Changing a nanobody against a T9SS type A sorting domain-containing protein

The target is a T9SS type A sorting domain-containing protein from Ignavibacteria bacterium: MYQNYPNPFNPSTTIKFQISEFRNVSLKIYDVLGKEISTLVNEKLQPGTYQVTFDGSGFPSGVYFCRLTAGNFSSVRKMVLLK

The starting nanobody, numbered sequentially rather than by an antibody scheme, is: QVQLQESGGGLVQSGGSLRLSCAASRNIPPPDSMGWYRQAPGNQRELVASIRQSPVYLYVDSVKGRFTISRDIAENTVYLQMNSLNPEDTAVYYCKGELEGPGGIYDYWGKGTQVTVSS

A model of the two together, with the target as the first chain:
């Protein structure tokens, strides 16, 4: 999973990721307390490269985490929303 | 029973545009996710684009910048604006909706609409 761009972002950012095997894929956003605030991806995906947008309009400025899960693989990136 | 109906497919020249529509039955709750998949002859069905209720857009990279998914919540309809089409985009395009229910996530599929891009 690539770092989101732009970062910091206001109010939208794009997350790019690559899938190597046909798998169920989830990508979820969490706040600093570990509360899940959004699900961006919950799909069975073919191998390839994908882009997804997160819109932070409804959330306060701060630090957020995006977590990609694909089978046994997991990756996390920190994102900064500056309104 | 959930019904998804695609429209807007057809034959178009390379570089052209098409707009696909997929209407879901009004007597169902809006799906958590709606999206477009495509299947060319001899290939597996692949995701093209999907949209979730918090305007979250997922695209396969090969269509990013050329295709735009949008949703009309009031009409329970999803659209795919396809620009700069090339022959590699030729496929049957299927609409998909996902509903979360007591037994888990249920997938609903349309019958598909043919898109043919000639060189």
């Amino acid at each position: 999973m690539y770092q989101n761009y732009p970062n910091p972002f206001n109010p939208s950012t794009t997350i790019k990721f690559q899938i190597s095997e046909f798998r169920n894929v989830s990508l979820k956003i969490y706040d600093v307390l570990g509360k899940e605030i959004s699900t961006l991806v919950n799909e069975k995906l073919q191998p390839g490269t994908y882009q997804v947008t997160f819109d932070g309009s409804g959330f306060p400025s701060g630090v957020y985490f995006c977590r990609l899960t694909a089978g046994n693989f997991s990756s996390v990136r920190k994102m900064v929303l500056l309104k | 029973q959930v019904q998804l109906q695609e429209s807007g497919g057809g034959l178009v020249q390379s570089g052209g545009s098409l707009r696909l529509s997929c209407a879901a039955s009004r007597n169902i709750p809006p799906p958590d996710s709606m999206g477009w998949y495509r299947q060319a002859p001899g290939n597996q069905r692949e995701l093209v684009a999907s949209i979730r209720q918090s305007p979250v857009y997922l695209y396969v990279d090969s269509v990013k910048g050329r295709f735009t998914i949008s949703r009309d919540i009031a009409e329970n309809t999803v659209y795919l604006q396809m620009n700069s089409l090339n022959p590699e985009d030729t496929a049957v395009y299927y609409c998909k909706g996902e509903l979360e229910g007591p037994g888990g996530i249920y997938d609903y599929w349309g019958k598909g609409t043919q898109v043919t891009v000639s060189s």

All structures here are predicted, and each effect comes from comparing computed interfaces, not from measurement.

What happens when the first trial makes the binder changes p.Leu58Ile and p.Tyr59Thr in CDR2? Leu58 rests against target Phe17, Val41, Tyr50 and Val52, while Tyr59 pairs its backbone with that of target Gln51.

The pair is predicted to diminish binding, so the starting sequence remains the working design. The variant cannot be placed reliably on the target. Both new side chains branch close to the backbone and may fit poorly here, but their effects cannot be separated.

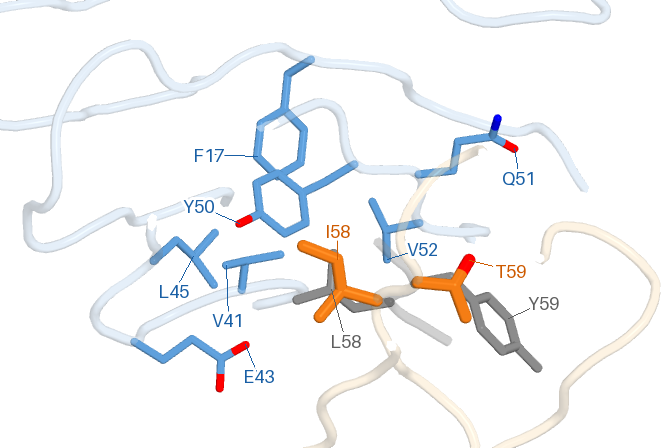
The changes p.Leu58Ile and p.Tyr59Thr near target Phe17, Val41, Tyr50, Gln51 and Val52, with old side chains gray, new ones orange and target residues blue. Each close-up shows one of several predicted models, with close polar atoms joined by dashes; only those that persist from model to model count as bonds in the text.

How does the binder fare with p.Ser33Tyr in CDR1 and p.Tyr59Asn? Ser33 only grazes target Glu43, and Tyr59 has its backbone hydrogen bond to target Gln51.

It is predicted to bind worse, and no dependable arrangement emerges. Asparagine could in principle keep a backbone bond, so the cause may be loss of the ring at 59, crowding by the new ring at 33, or both.

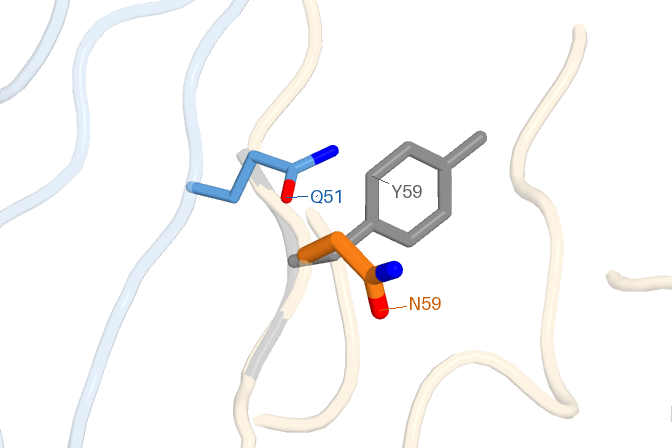
The change p.Tyr59Asn beside target Gln51.

What does p.Arg52His do on its own? This CDR2 arginine lies against target Thr39 and Asn42 and hydrogen-bonds to the latter's backbone.

The modelled interaction gets weaker, leaving the binder's position uncertain. Histidine is shorter and mostly neutral, so it probably cannot match arginine's reach along the target strand.

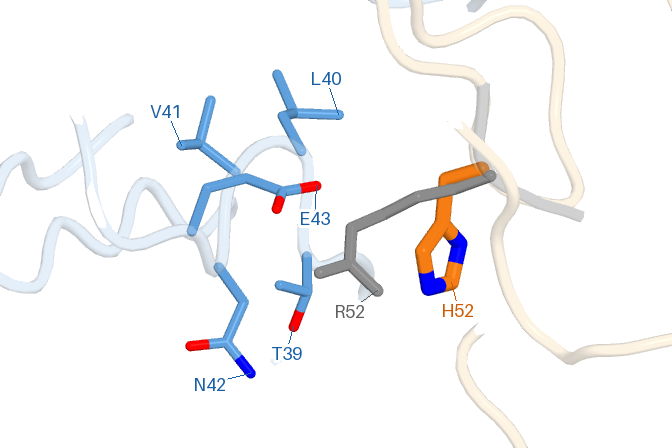
The change p.Arg52His, overlaid on the earlier pose, with target Thr39 through Glu43.

Binder Leu58 sits among target Phe17, Val41, Tyr50 and Val52. What follows from p.Leu58Thr alone?

This change is predicted to impair binding, and the complex has no trustworthy geometry. Threonine likely covers less of this hydrophobic patch while bringing a hydroxyl group into nonpolar surroundings.

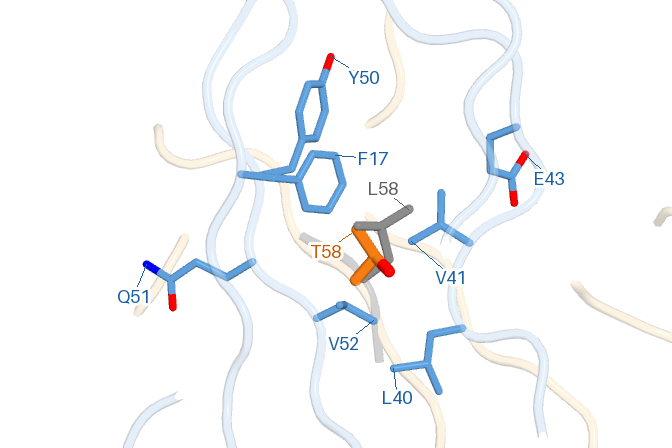
The change p.Leu58Thr, overlaid on the earlier pose, near target Phe17, Val41, Tyr50 and Val52.

What is the effect of p.Pro55Tyr in CDR2 with p.Gly104Arg in CDR3? Pro55 brushes target Thr53 and Asp55, and Gly104 has no lasting contact.

Together they are predicted to boost binding, and both enter the working design. Tyr55 lies against target Phe54 and Phe59 and pairs its backbone with target Asp55, although binder Ser50 loses a hydrogen bond to target Glu43. Replacing proline frees a backbone NH, and the ring adds contact surface, which may explain the gain. Arg104 finds no steady partner, but its contribution cannot be excluded.

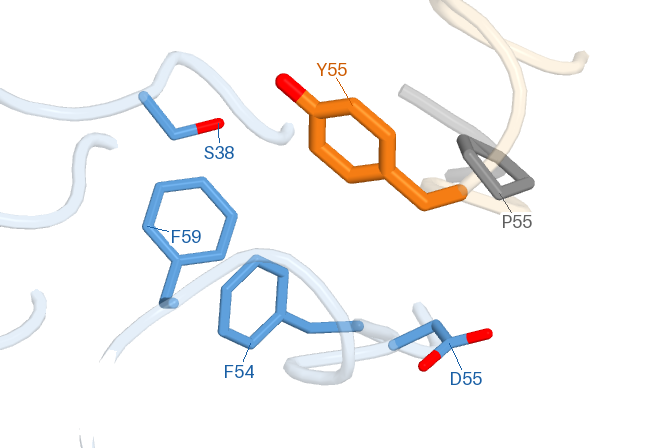
The change p.Pro55Tyr with target Ser38, Phe54, Asp55 and Phe59.

What comes of reversing a CDR3 charge with p.Glu98Lys? Glu98 has no steady contact in the working design, though it lies near target Glu43 in the starting model.

The modelled interaction gets stronger, and the change is kept. Lys98 forms a salt bridge with target Glu43 and a hydrogen bond to the backbone of target Asn42, while binder Glu100 gains a bond to that asparagine. A positive hydrogen-bond donor probably suits this acidic spot better than a second carboxylate.

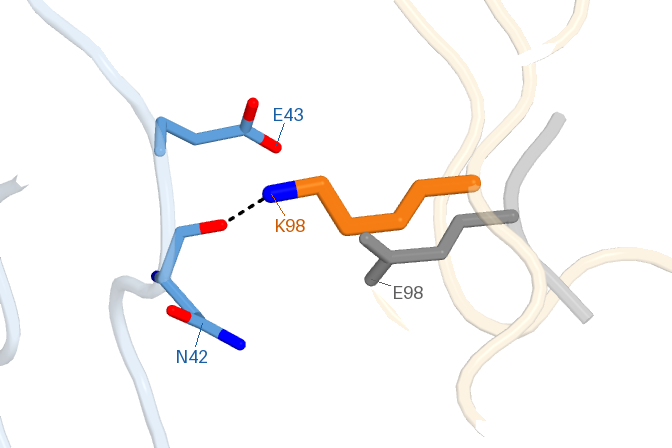
The change p.Glu98Lys beside target Asn42 and Glu43.

Binder Ser33 now hydrogen-bonds to target Glu43, and Val56 in CDR2 touches target Leu40. How do p.Ser33Asn and p.Val56Leu affect the complex?

The variant is predicted to bind far worse, with no reliable placement. Both replacements are larger, so crowding is plausible, though either could be responsible.

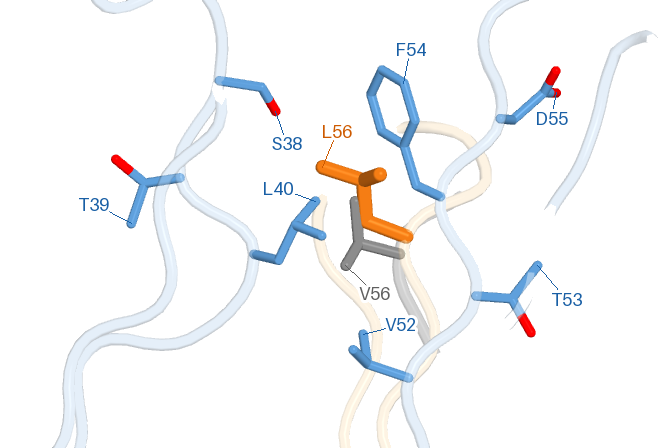
The change p.Val56Leu near target Leu40, Val52 and Thr53.

What if p.Arg52Phe accompanies p.Lys98Glu? Arg52 currently leans on target Thr39, and Lys98 engages target Asn42 and Glu43.

The combination is predicted to impair binding severely, and its contacts cannot be read with confidence. Glutamate undoes the earlier charge reversal and presumably repels target Glu43, while phenylalanine at 52 may add a penalty of its own.

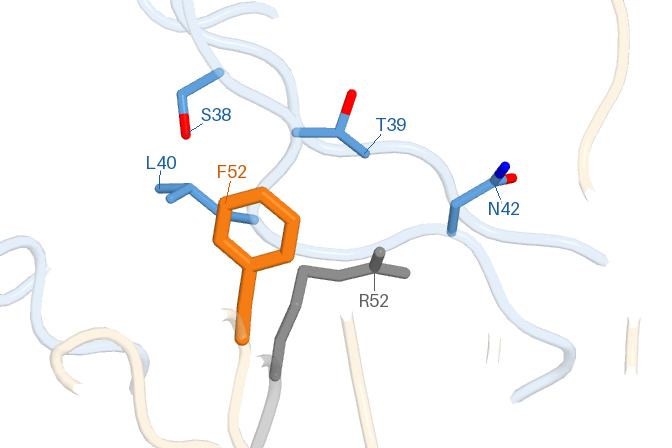
The change p.Arg52Phe with target Ser38, Thr39, Leu40 and Asn42.

How do two histidines, p.Tyr59His and p.Lys98His, perform? Tyr59 pairs with the backbone of target Gln51, and Lys98 bonds to target Asn42 and Glu43.

The modelled interaction gets much weaker. His98 keeps the bond to the target's Asn42 backbone but lacks the salt bridge, while His59 loses its backbone pairing and merely skims target Thr49 and Tyr50. The tyrosine side chain may help hold CDR2 in register, although this trial does not isolate it.

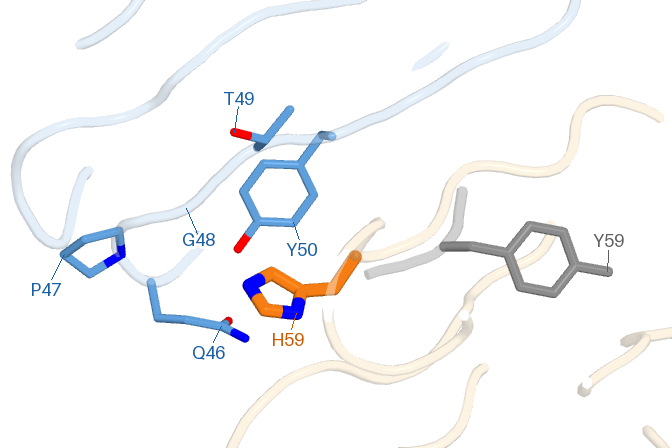
The change p.Tyr59His, with the old binder overlaid on the new pose, near target Gln46 through Tyr50.

What results from p.Leu58Ile with p.Lys98Gln? Leu58 covers the target's hydrophobic patch, including Phe17, and Lys98 holds target Asn42 and Glu43.

These changes are predicted to diminish binding sharply. Ile58 still meets target Val41, Tyr50 and Val52 but misses Phe17. Gln98 hardly reaches target Asn42, and binder Glu100 loses its bond there, though binder Gln44 gains one to target Gln46. Since isoleucine is as hydrophobic as leucine, any cost at 58 probably comes from shape.

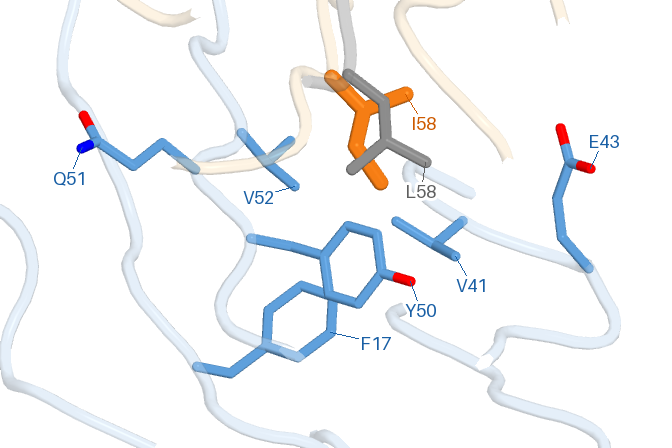
The change p.Leu58Ile among target Phe17, Val41, Tyr50 and Val52.

And if p.Lys98Gln comes with p.Val56Thr instead? Val56 rests on target Leu40, and Lys98 again starts with its bonds to target Asn42 and Glu43.

Predicted binding is about the same, so neither change is adopted. Thr56 keeps the contact with target Leu40, and Gln98 bonds to the target's Asn42 backbone. Binder Tyr57 gains packing and a backbone hydrogen bond with target Thr53, while binder Lys64 loses a bond to target Gln51. The changes may offset each other or both be neutral. This suggests that Ile58 causes much of the previous trial's loss.

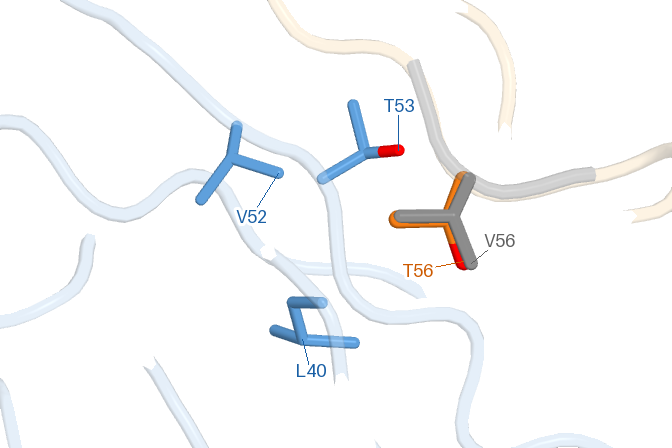
The change p.Val56Thr with target Leu40, Val52 and Thr53.

Ile105 in CDR3 makes only glancing contact with target Asn42. What does p.Ile105Tyr do?

The modelled interaction is essentially unchanged, and the working design keeps isoleucine. Tyr105 has no persistent contact, so its ring probably lies outside the interface.

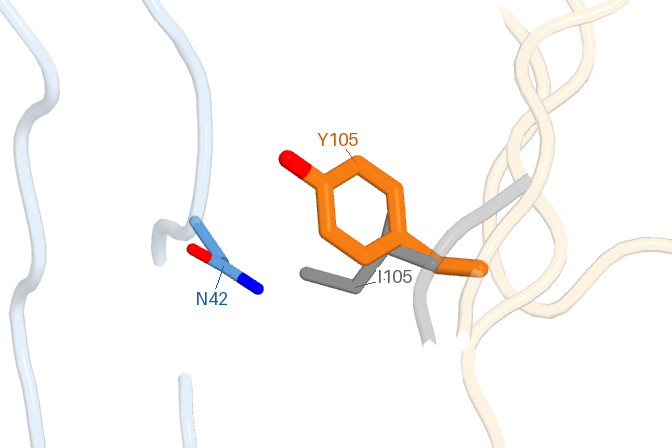
The change p.Ile105Tyr near target Asn42.

What about p.Pro29Leu in CDR1 with p.Pro102Gly in CDR3? Neither proline touches the target consistently.

The variant is predicted to bind about equally well and is not carried forward. The replacements make no steady contact either, and any added loop flexibility seems to matter little.

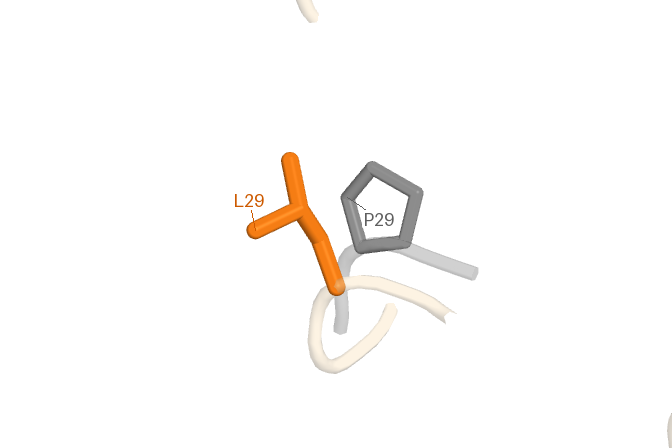
The change p.Pro29Leu, with no target residue near enough to draw.

How does the interface respond to p.Arg52Tyr and p.Leu58Trp? Arg52 contacts target Thr39, and Leu58 contacts target Phe17, Val41, Tyr50 and Val52.

The pair is predicted to impair binding greatly, and no credible arrangement is found. Tryptophan may be too bulky for the patch, and tyrosine may be a poor substitute for a flexible, charged arginine.

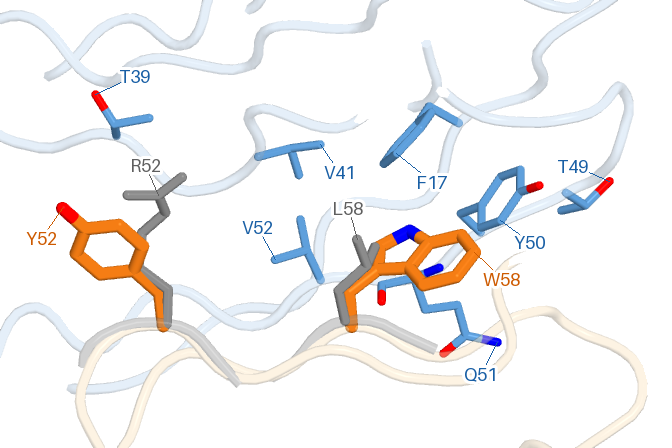
The changes p.Leu58Trp and p.Arg52Tyr, overlaid on the earlier pose, near target Phe17, Thr39, Val41 and Tyr50.

Where do p.Ser33Ile and p.Leu58Ser lead? Ser33 hydrogen-bonds to target Glu43, and Leu58 occupies the same hydrophobic patch.

The modelled interaction gets far weaker, with the binder's placement unresolved. Isoleucine cannot supply serine's hydrogen bond, and a small polar residue at 58 likely leaves the patch poorly covered, as inferred for threonine.

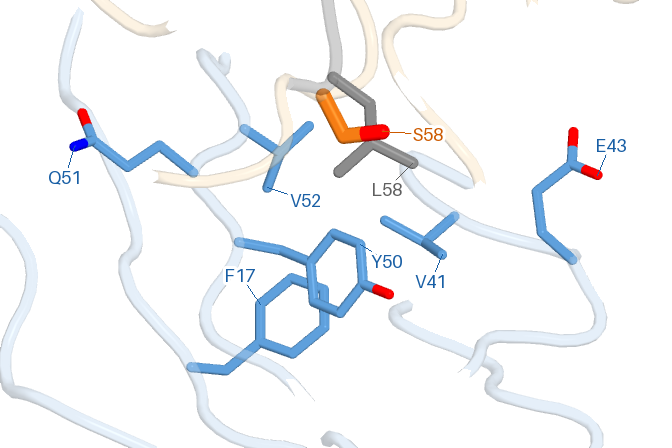
The change p.Leu58Ser, overlaid on the earlier pose, near target Phe17, Val41, Tyr50 and Val52.

What happens with p.Gln53Asn and p.Val56Thr, both in CDR2? Gln53 has no regular partner, and Val56 touches target Leu40.

This variant is predicted to bind better and becomes the working design. Asn53 lightly touches target Thr39, and Thr56 stays against target Leu40. The backbones of binder Tyr55 and Tyr57 gain hydrogen bonds to target Thr53, against which Tyr57 also settles. Binder Lys64 loses its bond to target Gln51, and Lys98 its salt bridge. The Tyr57 contacts appear in both Thr56 variants, hinting that threonine helps seat the loop, but neither trial tests it alone.

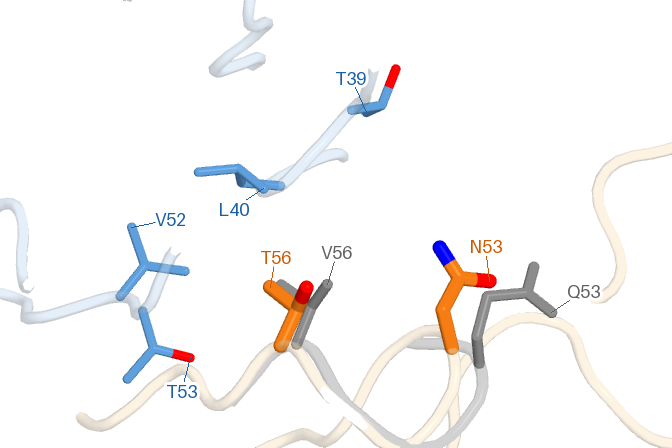
The changes p.Val56Thr and p.Gln53Asn with target Thr39, Leu40, Val52 and Thr53.

Binder Ser33 now just grazes target Glu43, while Leu58 still spans the hydrophobic patch. What do p.Ser33Thr and p.Leu58Val bring?

They are predicted to diminish binding greatly. Thr33 grazes the same glutamate, but Val58 retains only target Val52. Binder Tyr55 and Tyr57 lose their new bonds to target Thr53, and binder Glu100 its bond to target Asn42, although binder Arg52 gains one to the target's Thr39 backbone. Valine is probably too short, and the looser fit may spread to other contacts.

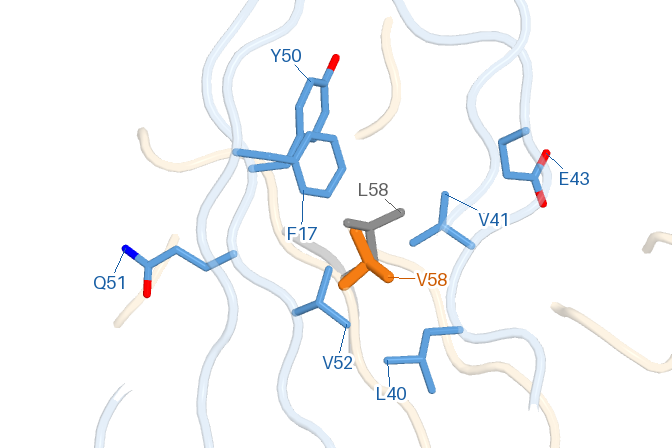
The change p.Leu58Val among target Phe17, Val41, Tyr50 and Val52.

How do p.Asn53Gln and p.Lys98Tyr compare with the working design? Asn53 brushes target Thr39, and Lys98 bonds to the backbone of target Asn42.

The variant is predicted to bind much worse. Gln53 has no stable contact, and Tyr98 hydrogen-bonds to target Asn42, but the backbone bond is gone. These small differences do not readily explain so large a loss, though removing a positive charge near target Glu43 may contribute.

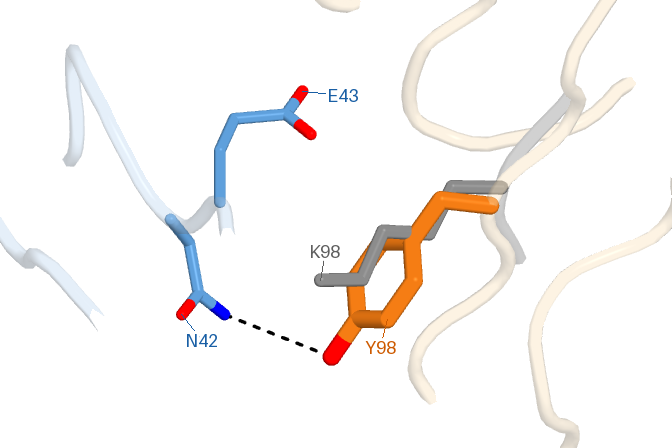
The change p.Lys98Tyr beside target Asn42 and Glu43.

The best design overall carries p.Gln53Asn, p.Pro55Tyr, p.Val56Thr, p.Glu98Lys and p.Gly104Arg. Its interface is modelled with confidence, and it is predicted to bind far better than the starting nanobody. Its sequence is: QVQLQESGGGLVQSGGSLRLSCAASRNIPPPDSMGWYRQAPGNQRELVASIRNSYTYLYVDSVKGRFTISRDIAENTVYLQMNSLNPEDTAVYYCKGKLEGPGRIYDYWGKGTQVTVSS

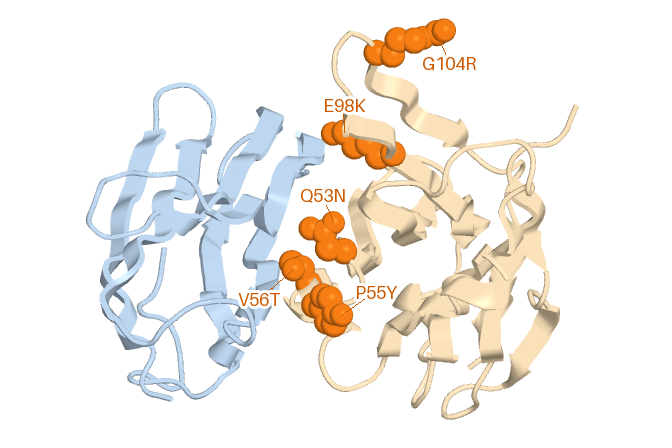
The whole final complex, with the target pale blue, the binder pale orange and side chains that differ from the start as orange spheres.

The predictions favor a binder that runs alongside the target's strand, pairing the backbones of binder Tyr57, Tyr59 and Asp61 with target Thr53, Gln51 and Thr49. They favor leucine at binder position 58, covering target Phe17, Val41, Tyr50 and Val52, with framework Leu47 and Val60 also against target Tyr50. Nearby, the preferred binder has a long arginine at 52, tyrosine at 55 and compact residues at 53 and 56, although those last three preferences come from paired changes.

Around target Asn42 and Glu43, the predictions favor hydrogen-bond donors and positive charge, supplied by binder Tyr37, Lys96 and Lys98, with binder Glu100 also bonding to the asparagine. The salt bridge from Lys98 appears dispensable, since the best design keeps only its bond to the target backbone.

The predictions argue against an acid at binder position 98, a ring at 52, and smaller, polar, beta-branched or much bulkier residues at 58. Enlarging binder Ser33 or replacing Tyr59 also looks unfavorable, though neither is tested alone. The changes tried at binder positions 29, 102 and 105 make little predicted difference.